A nanobody on the flagellar assembly factor FliW: side-chain changes and their predicted effects

The target was FliW, a flagellar assembly factor from Actinomycetes, a bacterial protein that helps in building the flagellum. The sequence used here may be a single domain of it.

Target sequence: MSLAPAHVHPVAPLPGLPEHLEFSLDGLDDDGILFALRSLADPAVRLFVVRPEAFFDGYAPGADADTREALALGEGDDPLLFVVVNPGAKGTPTTANLLAPVMVNPSTGAAAQVVLDGWPLRAPLG

The site combined several kinds of surface. Its strands offered a nonpolar patch of Leu34, Phe48 and Val85, with two positively charged residues, Arg38 and Arg46, close by. Around these lay a loop running from Pro87 to Thr94, an acidic stretch with Asp29 and Asp31, a short helical piece with Ala54 and Phe55, and the chain end at Leu125 and Gly126.

The binder was a nanobody of 113 residues, numbered sequentially along the chain rather than by an antibody scheme.

Starting binder: QVQLVESGGGLVQPGRSLRLSCAASGYRFLYLRMAWYRQAPGKQRELVASIFGDEDIDYADSVKGRFTISRDNGKNTVYLQMNSLKPEDTAVYYCNVIDSEYWGQGTQVTVSS

A model of the two together, with the target as the first chain:
Amino acid sequence: MSLAPAHVHPVAPLPGLPEHLEFSLDGLDDDGILFALRSLADPAVRLFVVRPEAFFDGYAPGADADTREALALGEGDDPLLFVVVNPGAKGTPTTANLLAPVMVNPSTGAAAQVVLDGWPLRAPLG
Amino acid sequence: QVQLVESGGGLVQPGRSLRLSCAASGYRFLYLRMAWYRQAPGKQRELVASIFGDEDIDYADSVKGRFTISRDNGKNTVYLQMNSLKPEDTAVYYCNVIDSEYWGQGTQVTVSS
């Protein structure tokens, strides 16, 4: 099992965050499942992400050839998967974005948010 | 089986403080939004405060500035620090997961002169 890198750098800006190109990936639990992804330029800019394999059996999207090239993934290397969590509020449940995982090269921290097909945008965690 | 155990309630004078604790069993509660609710006699249960992770926190207007929700990583425990208590804070306090059917026994808080 590859450990999550302490920092990630998207190869293209994450949607909605065009000026944020360097993030810390800060663990929030003892099991390495829940993280805060914080902009180094502005720490008030923060996303929650989880390792989706802890919650969603059968969710194991692979990186296509373009993504593998963009992330500089070597032959046989697999990216780490993270999905953005909407923590919920005022009676809305916690959900994860399975439609657009963040894929990370664990060796370098290079990252890309990849839009898939056929997965829910708001999958309940609980 | 999911269990929620509230504690820390009591009878206190107005202006005093209490700290409530909620011990939750189960792996899933660490990754869900946890909340404190309260129910006064003859009233509907109302949301008081909620927390996701360590930092994503929301409060009802009636308690903002007086109550603080927090959680302890690794203990699966959520806390409610209640300062400057008023008689209108008198209620049974419950912790739960947002939009969950899982309820503990609650803990009585009575603020009386």
């Amino acid at each position: 099992m590859s450990l999550a890198p302490a920092h990630v750098h998207p190869v293209a800006p994450l949607p909605g965050l065009p000026e944020h190109l360097e993030f810390s990936l800060d663990g929030l639990d003892d099991d390495g499942i829940l993280f805060a992804l914080r902009s180094l330029a502005d720490p008030a800019v923060r996303l929650f992400v989880v390792r989706p394999e802890a919650f969603f059996d059968g969710y194991a999207p692979g990186a296509d050839a373009d993504t593998r090239e963009a992330l500089a993934l070597g032959e046989g290397d697999d990216p780490l998967l993270f999905v953005v969590v909407n923590p919920g509020a005022k009676g809305t449940p916690t959900t994860a974005n399975l439609l657009a995982p963040v894929m990370v090269n664990p060796s370098t921290g290079a990252a890309a948010q990849v839009v898939l097909d056929g997965w829910p945008l708001r999958a309940p965690l609980g | 089986q999911v269990q929620l155990v509230e504690s820390g309630g009591g009878l206190v004078q107005p202006g005093r403080s209490l700290r409530l604790s909620c011990a939750a069993s189960g792996y899933r509660f660490l990754y869900l939004r946890m909340a404190w609710y309260r129910q006064a006699p003859g009233k509907q249960r109302e949301l008081v405060a909620s927390i996701f992770g360590d930092e994503d926190i929301d409060y009802a207007d009636s308690v903002k500035g007086r109550f603080t929700i927090s959680r302890d990583n690794g203990k699966n425990t959520v806390y409610l620090q209640m300062n400057s208590l008023k008689p209108e804070d008198t209620a049974v306090y419950y912790c739960n997961v947002i939009d969950s059917e899982y309820w503990g026994q609650g803990t009585q808080v009575t603020v009386s002169s």

The structures and binding outcomes described here all came from computer prediction; none was measured in a laboratory. Each trial altered the best design so far, called the parent, and was compared with it.

Trial 1 altered the third binding loop (CDR3). Assuming the binder acquired p.Ile98Glu, the complex with the target was predicted to be far more stable. In the starting design, the binder's Ile98 rested on target Gly91. Glu98 instead lay against target Pro93 and Thr94, and its side chain hydrogen-bonded to both the backbone and the side chain of Thr94. A likely reason is that a polar side chain could use hydrogen-bonding groups that isoleucine could not. The change was kept, giving a new parent.

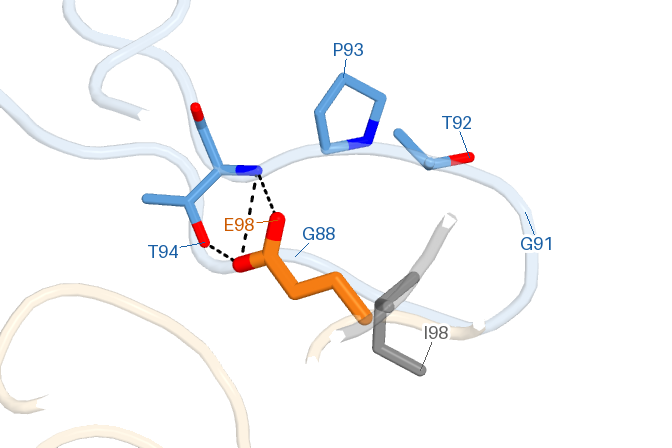
Close-up of p.Ile98Glu near target Gly88, Gly91, Thr92, Pro93 and Thr94, with the old side chain in gray, the new one in orange and the target's residues in blue. The close-ups each come from a single predicted structure, whose polar contacts are dashed; the text goes by what most predictions agree on, which may be fewer bonds.

Trial 2 turned to the second binding loop (CDR2). Model output for p.Phe52Leu: severely impaired binding to the target. The parent's Phe52 sat against target Phe48, Val85, Pro87 and Thr94. With Leu52, the model reached no dependable placement of the binder, so no new contacts can be described. Leucine is smaller and has no aromatic ring, which may have left this nonpolar patch poorly filled. The parent stayed as it was.

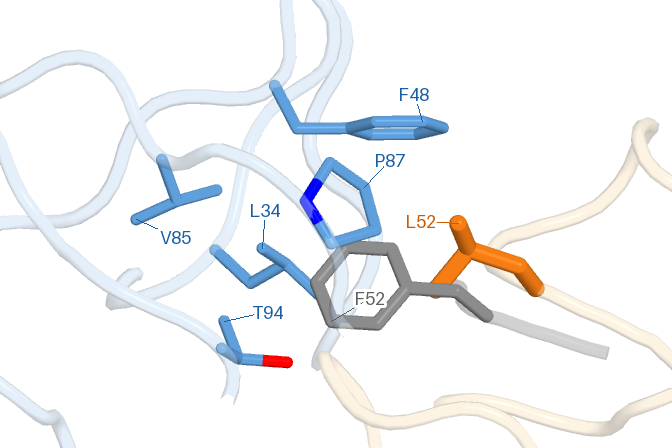
Close-up of p.Phe52Leu near target Leu34, Phe48, Val85, Pro87 and Thr94.

Trial 3 made three changes in CDR2 together. Against the parent, p.Phe52Tyr, p.Asp54Trp and p.Glu55Ile were predicted to leave the binder a much poorer one. Before, Phe52 covered the nonpolar patch, the binder's Asp54 touched target Leu28, and Glu55 formed salt bridges with target Arg38 and Arg46. No reliable arrangement emerged afterwards. Isoleucine carries no charge to pair with the two arginines, a plausible part of the loss, but the trial cannot divide the blame among the three. The parent was retained.

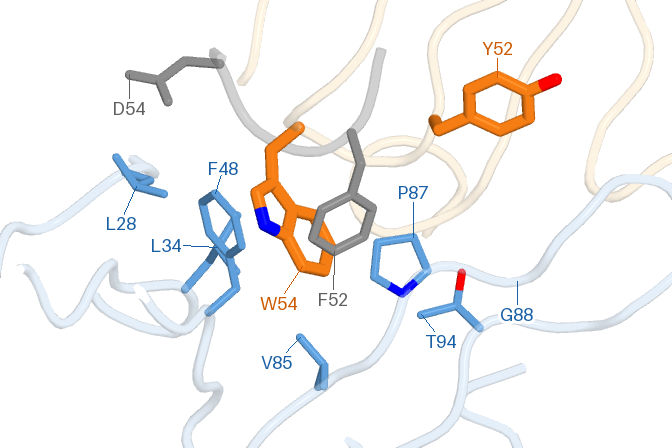
Close-up of p.Phe52Tyr and p.Asp54Trp near target Leu28, Leu34, Phe48, Val85, Pro87, Gly88 and Thr94.

Trial 4 returned to position 52 alone. The likely effect of p.Phe52Met was that binding would get much weaker. The phenylalanine again gave up its place against target Phe48, Val85, Pro87 and Thr94, and the model offered no trustworthy pose for Met52. Methionine is nonpolar but not aromatic, so the missing ring may again have mattered. The parent did not change.

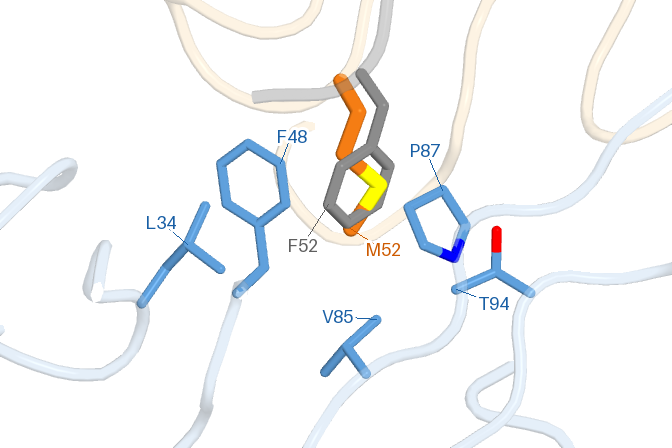
Close-up of p.Phe52Met near target Leu34, Phe48, Val85, Pro87 and Thr94.

Trial 5 tested the neighboring position 54. The change p.Asp54Tyr was computed to be unfavorable for binding. Both the old aspartate and the new tyrosine lay against target Leu28. Elsewhere, the binder's Asn73 lost a hydrogen bond to the backbone of target Asp29. The contacts explain the result only in part; the tyrosine's greater size may have been awkward here. The change was not carried forward.

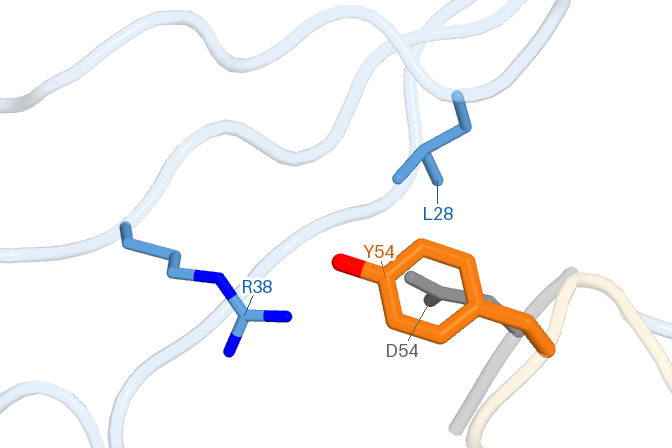
Close-up of p.Asp54Tyr near target Leu28 and Arg38.

Trial 6 placed a charged side chain in CDR2. Owing to p.Gly53Glu, the complex was predicted to weaken greatly. The parent's Gly53 made only slight contact with target Leu34 and Phe48, and with Glu53 the predicted pose could no longer be relied upon. The likely difficulty was a larger, charged side chain beside two nonpolar target residues. Glycine remained in the parent.

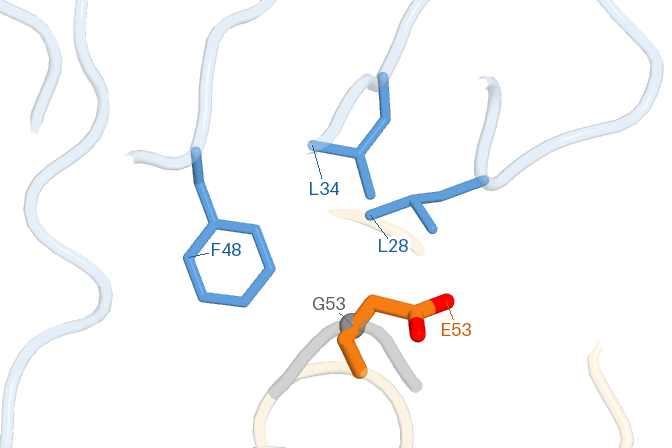
Close-up of p.Gly53Glu near target Leu28, Leu34 and Phe48.

Trial 7 moved to the first binding loop (CDR1). Assuming the binder acquired p.Tyr31Arg, the complex was predicted to be far less stable. The parent's Tyr31 hydrogen-bonded to target Asp29 and lay against target Asp29, Ile33, Leu34 and Phe55. No firm pose was obtained for Arg31. Arginine lacks tyrosine's aromatic ring, which may have cost it the nonpolar part of this contact. The tyrosine was retained.

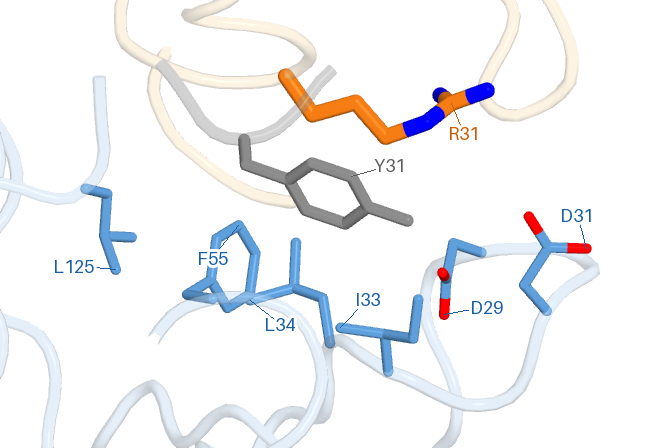
Close-up of p.Tyr31Arg, laid onto the earlier design's pose, near target Asp29, Asp31, Ile33, Leu34, Phe55 and Leu125.

Trial 8 went back to position 54, this time preserving the negative charge. Model output for p.Asp54Glu: impaired binding to the target. Glu54 kept only a faint contact with target Leu28. The binder's Arg28 and Asn73 lost hydrogen bonds to the backbones of target Ala54 and Asp29 respectively, while the binder's Leu32 gained contact with target Leu125. As with tyrosine, the added length may have been poorly accommodated. The parent still carried Asp54.

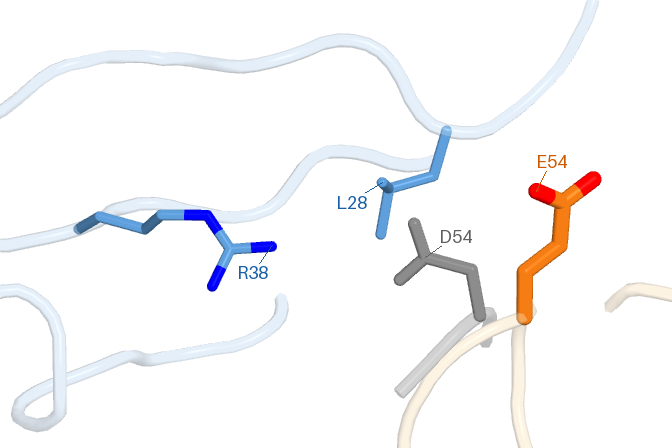
Close-up of p.Asp54Glu near target Leu28 and Arg38.

Trial 9 removed a side chain from CDR3. Against the parent, p.Asp99Gly was predicted to leave a better binder. Asp99 had only grazed target Lys90 and Gly91; Gly99 lay just as lightly near target Gly91, Thr92 and Pro93. The binder's Arg33 gained a hydrogen bond to the backbone of target Pro87 and contact with target Ala89, and Leu32 regained target Leu125. Against this, Glu98 lost its contact with target Pro93 and its bond to the backbone of Thr94, and Asn73 lost its bond to Asp29. Glycine's small size may have suited this crowded spot. The design became the new parent.

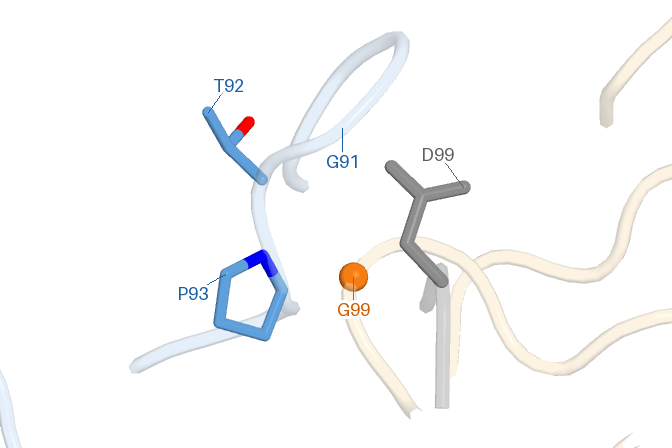
Close-up of p.Asp99Gly, with the old binder laid onto the new pose, near target Gly91, Thr92 and Pro93.

Trial 10 combined three changes in CDR1 and CDR2. The likely effect of p.Phe29Ala, p.Gly53Ala and p.Asp54Val was that binding would get much stronger. Neither the old nor the new residue at binder position 29 touched the target steadily. Ala53 lay lightly near target Leu28 and Leu34, where Gly53 had brushed only Leu34, and Val54 lost Asp54's faint contact with Leu28. The binder's Glu55 gained contact with target Phe48. These small shifts do not account for so large a predicted gain, and the trial cannot say which change produced it. All three were carried forward in a new parent.

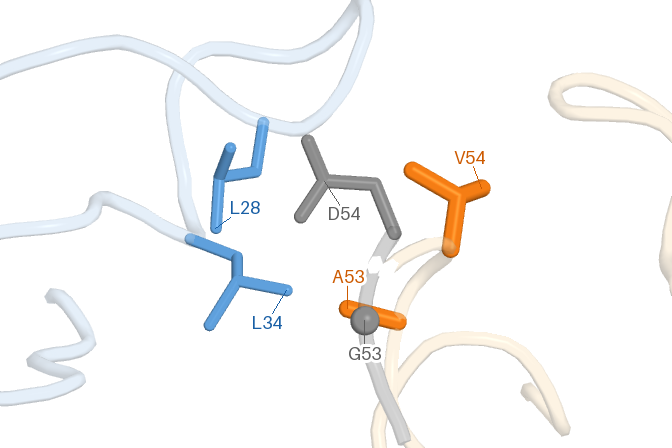
Close-up of p.Gly53Ala and p.Asp54Val near target Leu28 and Leu34.

Trial 11 put a large side chain at position 99. The change p.Gly99Tyr was computed to be highly unfavorable for binding. Tyr99 gained contacts of its own, lying against target Ala89 and Lys90 and hydrogen-bonding to their backbones. Glu98 also bonded to target Thr94, and the binder's Ala53 touched target Phe48. However, Arg33 lost its side-chain bond to the backbone of target Pro87, its contact with Ala89, and the bond from its own backbone to Thr94. The bulky tyrosine probably displaced this neighbor. Gly99 stayed in the parent.

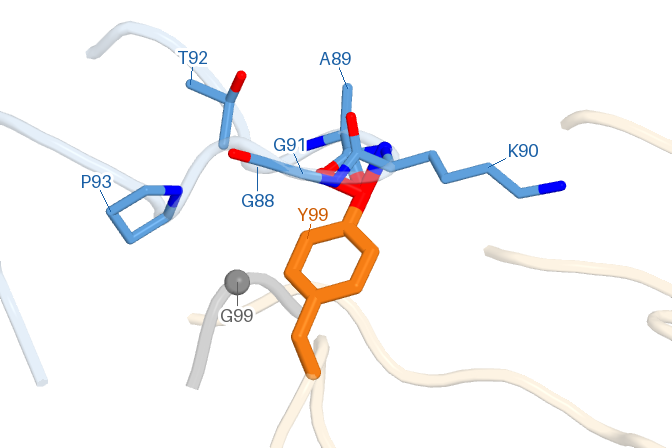
Close-up of p.Gly99Tyr near target Gly88, Ala89, Lys90, Gly91, Thr92 and Pro93.

Trial 12 tried a smaller replacement at the same place. Owing to p.Gly99Pro, the complex was predicted to weaken. Pro99 pressed more fully against target Gly91, Thr92 and Pro93, the same three residues that Gly99 had only skimmed. More contact therefore did not mean a better prediction; even proline's modest extra bulk may have been unwelcome. The parent was unchanged.

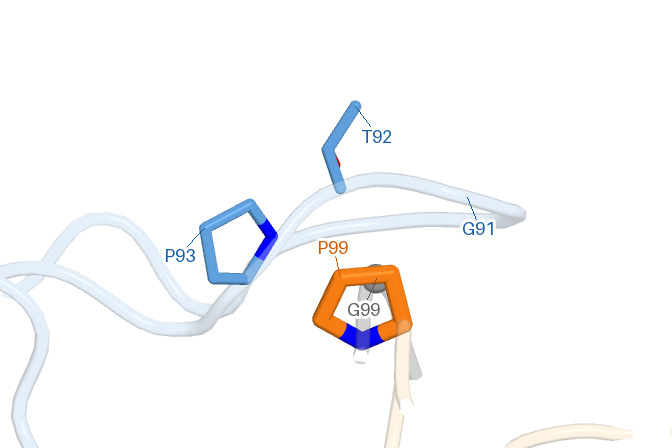
Close-up of p.Gly99Pro near target Gly91, Thr92 and Pro93.

Trial 13 examined the neighboring glutamate. Assuming the binder acquired p.Glu98Leu, the complex was predicted to be less stable. In this parent, Glu98 lay against target Ala89 and Lys90 and hydrogen-bonded to the backbones of Lys90 and Gly91. Leu98 kept nonpolar contact, with Ala89 and Gly91, but made no hydrogen bonds, which a leucine side chain cannot form. The binder's Arg33 and Leu47 also lost contact with target Ala89 and Lys90 respectively. The glutamate was kept.

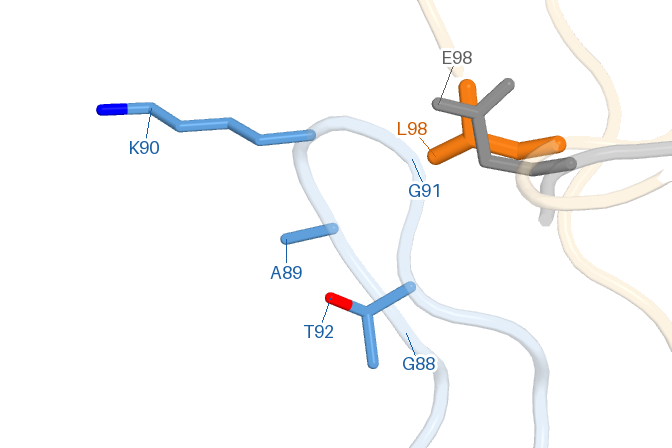
Close-up of p.Glu98Leu near target Gly88, Ala89, Lys90, Gly91 and Thr92.

Trial 14 shortened an acidic side chain farther along CDR3. Model output for p.Glu101Asp: essentially unaltered binding to the target. Neither Glu101 nor Asp101 held a steady contact with the target. Small exchanges occurred elsewhere: the binder's Arg28 gained target Phe55, while Leu30 lost target Asp29. The similar outcome fits a position away from the interface, where the negative charge was also preserved. The parent kept Glu101.

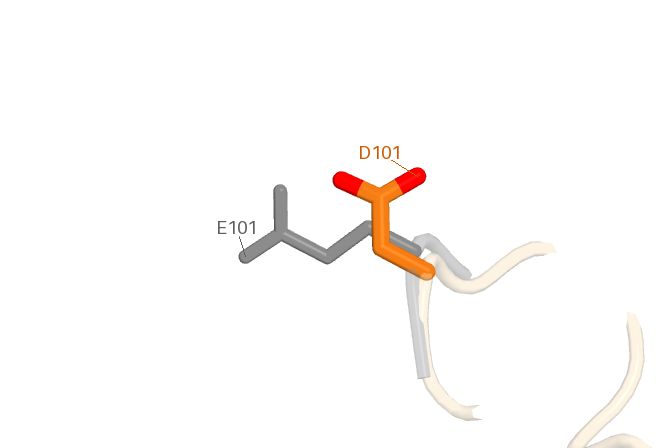
Close-up of p.Glu101Asp, with no target residue close enough to be drawn.

Trial 15 restored the starting residue at position 98 within the newer parent. Against that parent, p.Glu98Ile was predicted to leave a much poorer binder. Ile98 still lay against target Ala89 and Lys90, just as Glu98 had, but the hydrogen bonds to the backbones of Lys90 and Gly91 were gone. Their loss is the likeliest explanation, since the nonpolar contacts were preserved. Glu98 remained in place.

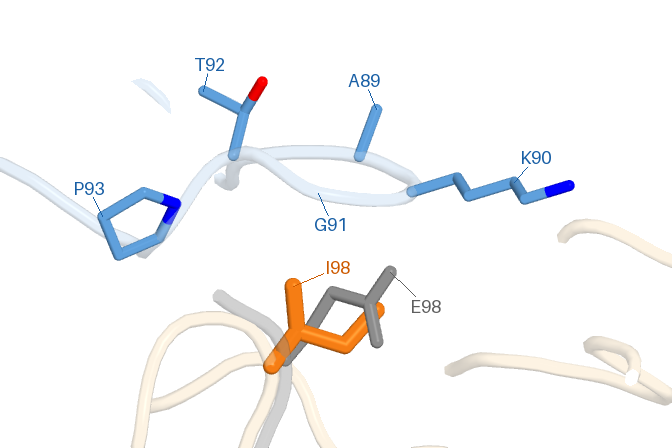
Close-up of p.Glu98Ile near target Ala89, Lys90, Gly91, Thr92 and Pro93.

Trial 16 altered all three binding loops. The likely effect of p.Arg33Tyr, p.Phe52Trp and p.Gly99Arg was that binding would get much weaker. Arg33 had hydrogen-bonded through its side chain to the backbones of target Pro87 and Gly88, and through its own backbone to Thr94; Tyr33 merely brushed Thr94. Trp52 gained target Asn86 and a hydrogen bond to Thr94 but lost Leu34, while Arg99 bonded to the backbones of Gly88 and Thr92. The whole pose shifted, and the binder's Arg28, Leu30 and Tyr31 each lost a contact. Losing Arg33's bonds may have contributed, though the three effects cannot be separated. The parent stood.

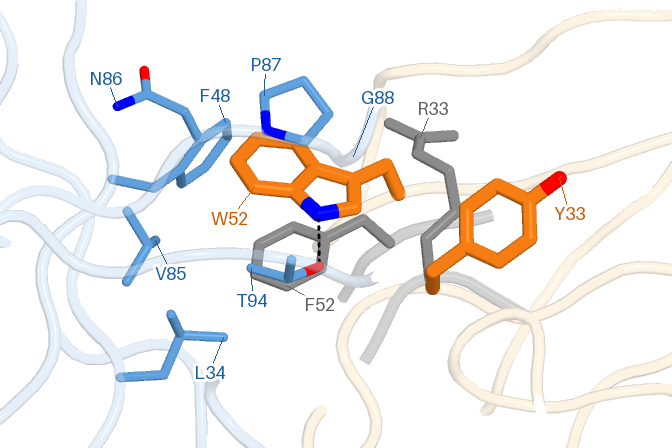
Close-up of p.Phe52Trp and p.Arg33Tyr near target Leu34, Phe48, Val85, Asn86, Pro87, Gly88 and Thr94.

Trial 17 repeated an earlier change in the newer parent. Here too, p.Tyr31Arg was computed to be highly unfavorable for binding. This time a pose was available: Arg31 formed salt bridges with target Asp29 and Asp31 and stayed against Ile33 and Phe55, but it lost Tyr31's contact with Leu34. The binder's Leu30 also left target Asp29, while Ala53 gained Phe48. Favorable charge pairing evidently did not compensate in the prediction, perhaps because the aromatic ring was missing. Tyr31 was retained.

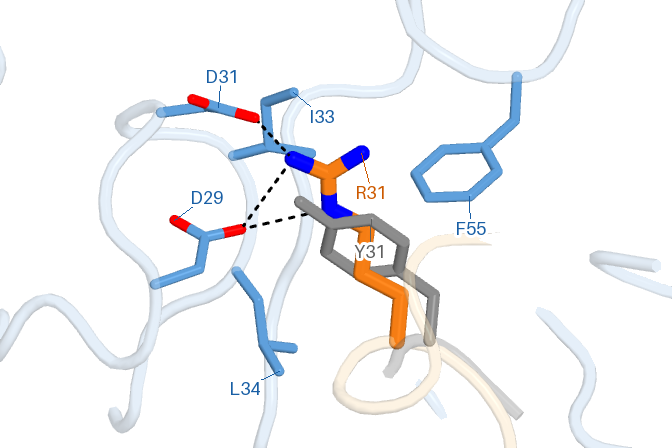
Close-up of p.Tyr31Arg near target Asp29, Asp31, Ile33, Leu34 and Phe55.

Trial 18 replaced three contact residues at once. Owing to p.Tyr31Trp, p.Leu32Ile and p.Phe52His, the complex was predicted to weaken greatly. The parent's Tyr31 held target Asp29 and its nonpolar neighbors, Leu32 lay against target Leu125 and Gly126, and Phe52 covered the central patch. The altered binder had no pose firm enough to interpret. Histidine is more polar than phenylalanine and may have suited that patch poorly, but the separate contributions remain unknown. None of the changes was kept.

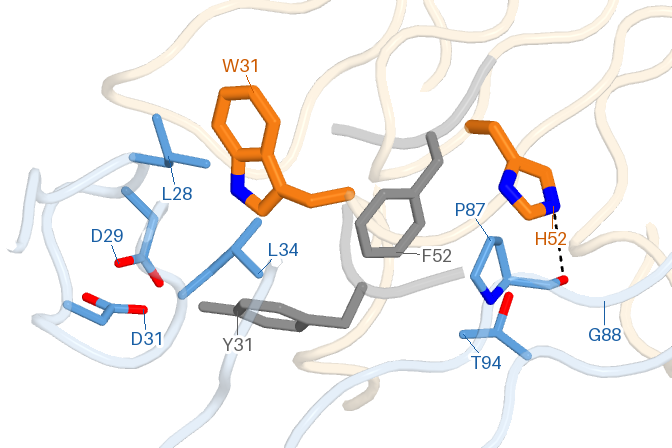
Close-up of p.Tyr31Trp and p.Phe52His near target Leu28, Asp29, Asp31, Leu34, Pro87, Gly88 and Thr94.

Trial 19 tested the larger aromatic residue at position 52 by itself. Assuming the binder acquired p.Phe52Trp, the complex was predicted to be less stable. Trp52 lay against the same target residues as Phe52: Leu34, Phe48, Val85, Pro87 and Thr94. The losses were nearby, where the binder's Glu55 gave up its salt bridge with target Arg38 and its contact with Phe48, and Arg28 lost its bond to the backbone of Ala54. Tryptophan's extra size may have disturbed these neighbors. Phe52 stayed.

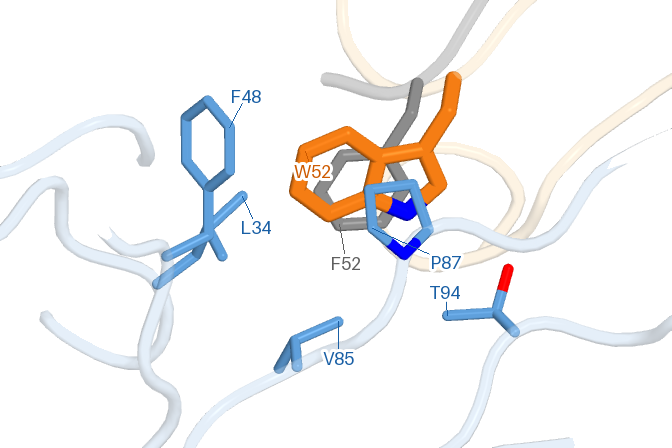
Close-up of p.Phe52Trp near target Leu34, Phe48, Val85, Pro87 and Thr94.

The best design overall was therefore the parent established in trial 10. It differed from the starting binder by p.Phe29Ala, p.Gly53Ala, p.Asp54Val, p.Ile98Glu and p.Asp99Gly, and was predicted to bind far better than that binder.

Best design: QVQLVESGGGLVQPGRSLRLSCAASGYRALYLRMAWYRQAPGKQRELVASIFAVEDIDYADSVKGRFTISRDNGKNTVYLQMNSLKPEDTAVYYCNVEGSEYWGQGTQVTVSS

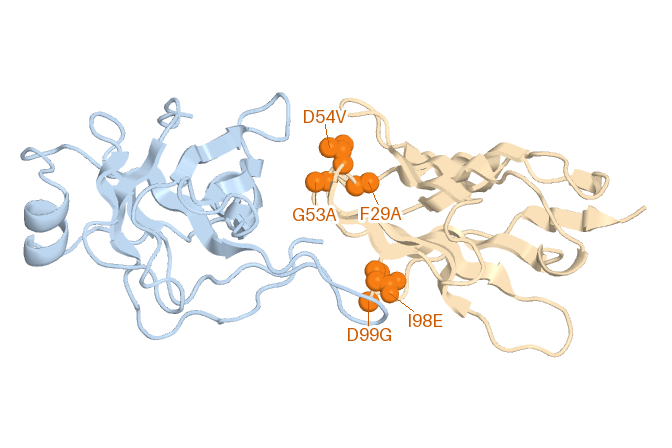
The whole complex of the best design, with the target in pale blue, the binder in pale orange and the side chains that differ from the start as orange spheres.

For this target, the predictions favor a binder with phenylalanine at position 52, set against the patch of Leu34, Phe48, Val85, Pro87 and Thr94. Leucine and methionine fared much worse there, and tryptophan worse; tyrosine and histidine were tried only alongside other changes. At position 31 they favor tyrosine, which joins a hydrogen bond to target Asp29 with nonpolar contact. Arginine failed to replace it in two different parents, even when it paired with the target's acidic residues.

At position 98 the predictions favor glutamate, whose side chain can hydrogen-bond to the target's loop backbone; isoleucine and leucine could not. At position 99 they favor glycine over aspartate, proline and tyrosine, so bulk is best avoided there even when it brings new contacts. Around the turn of CDR2, glutamate at position 53 and tyrosine or glutamate at position 54 are best avoided. Alanine and valine at these positions belonged to a much improved design, but their separate value is unproven.

Other positions call for more caution. Acidic residues at 55 and 56 form salt bridges with the target's arginines, and Arg33 bonds to the backbones of Pro87 and Gly88. These are sensible features to preserve, although 33 and 55 were changed only in combination and 56 not at all. The broader lesson is to match each part of the site with the right chemistry: an aromatic ring for the nonpolar patch, negative charge for the arginines, hydrogen-bonding side chains for the loop backbone, and very little bulk where CDR3 passes close to Gly91, Thr92 and Pro93.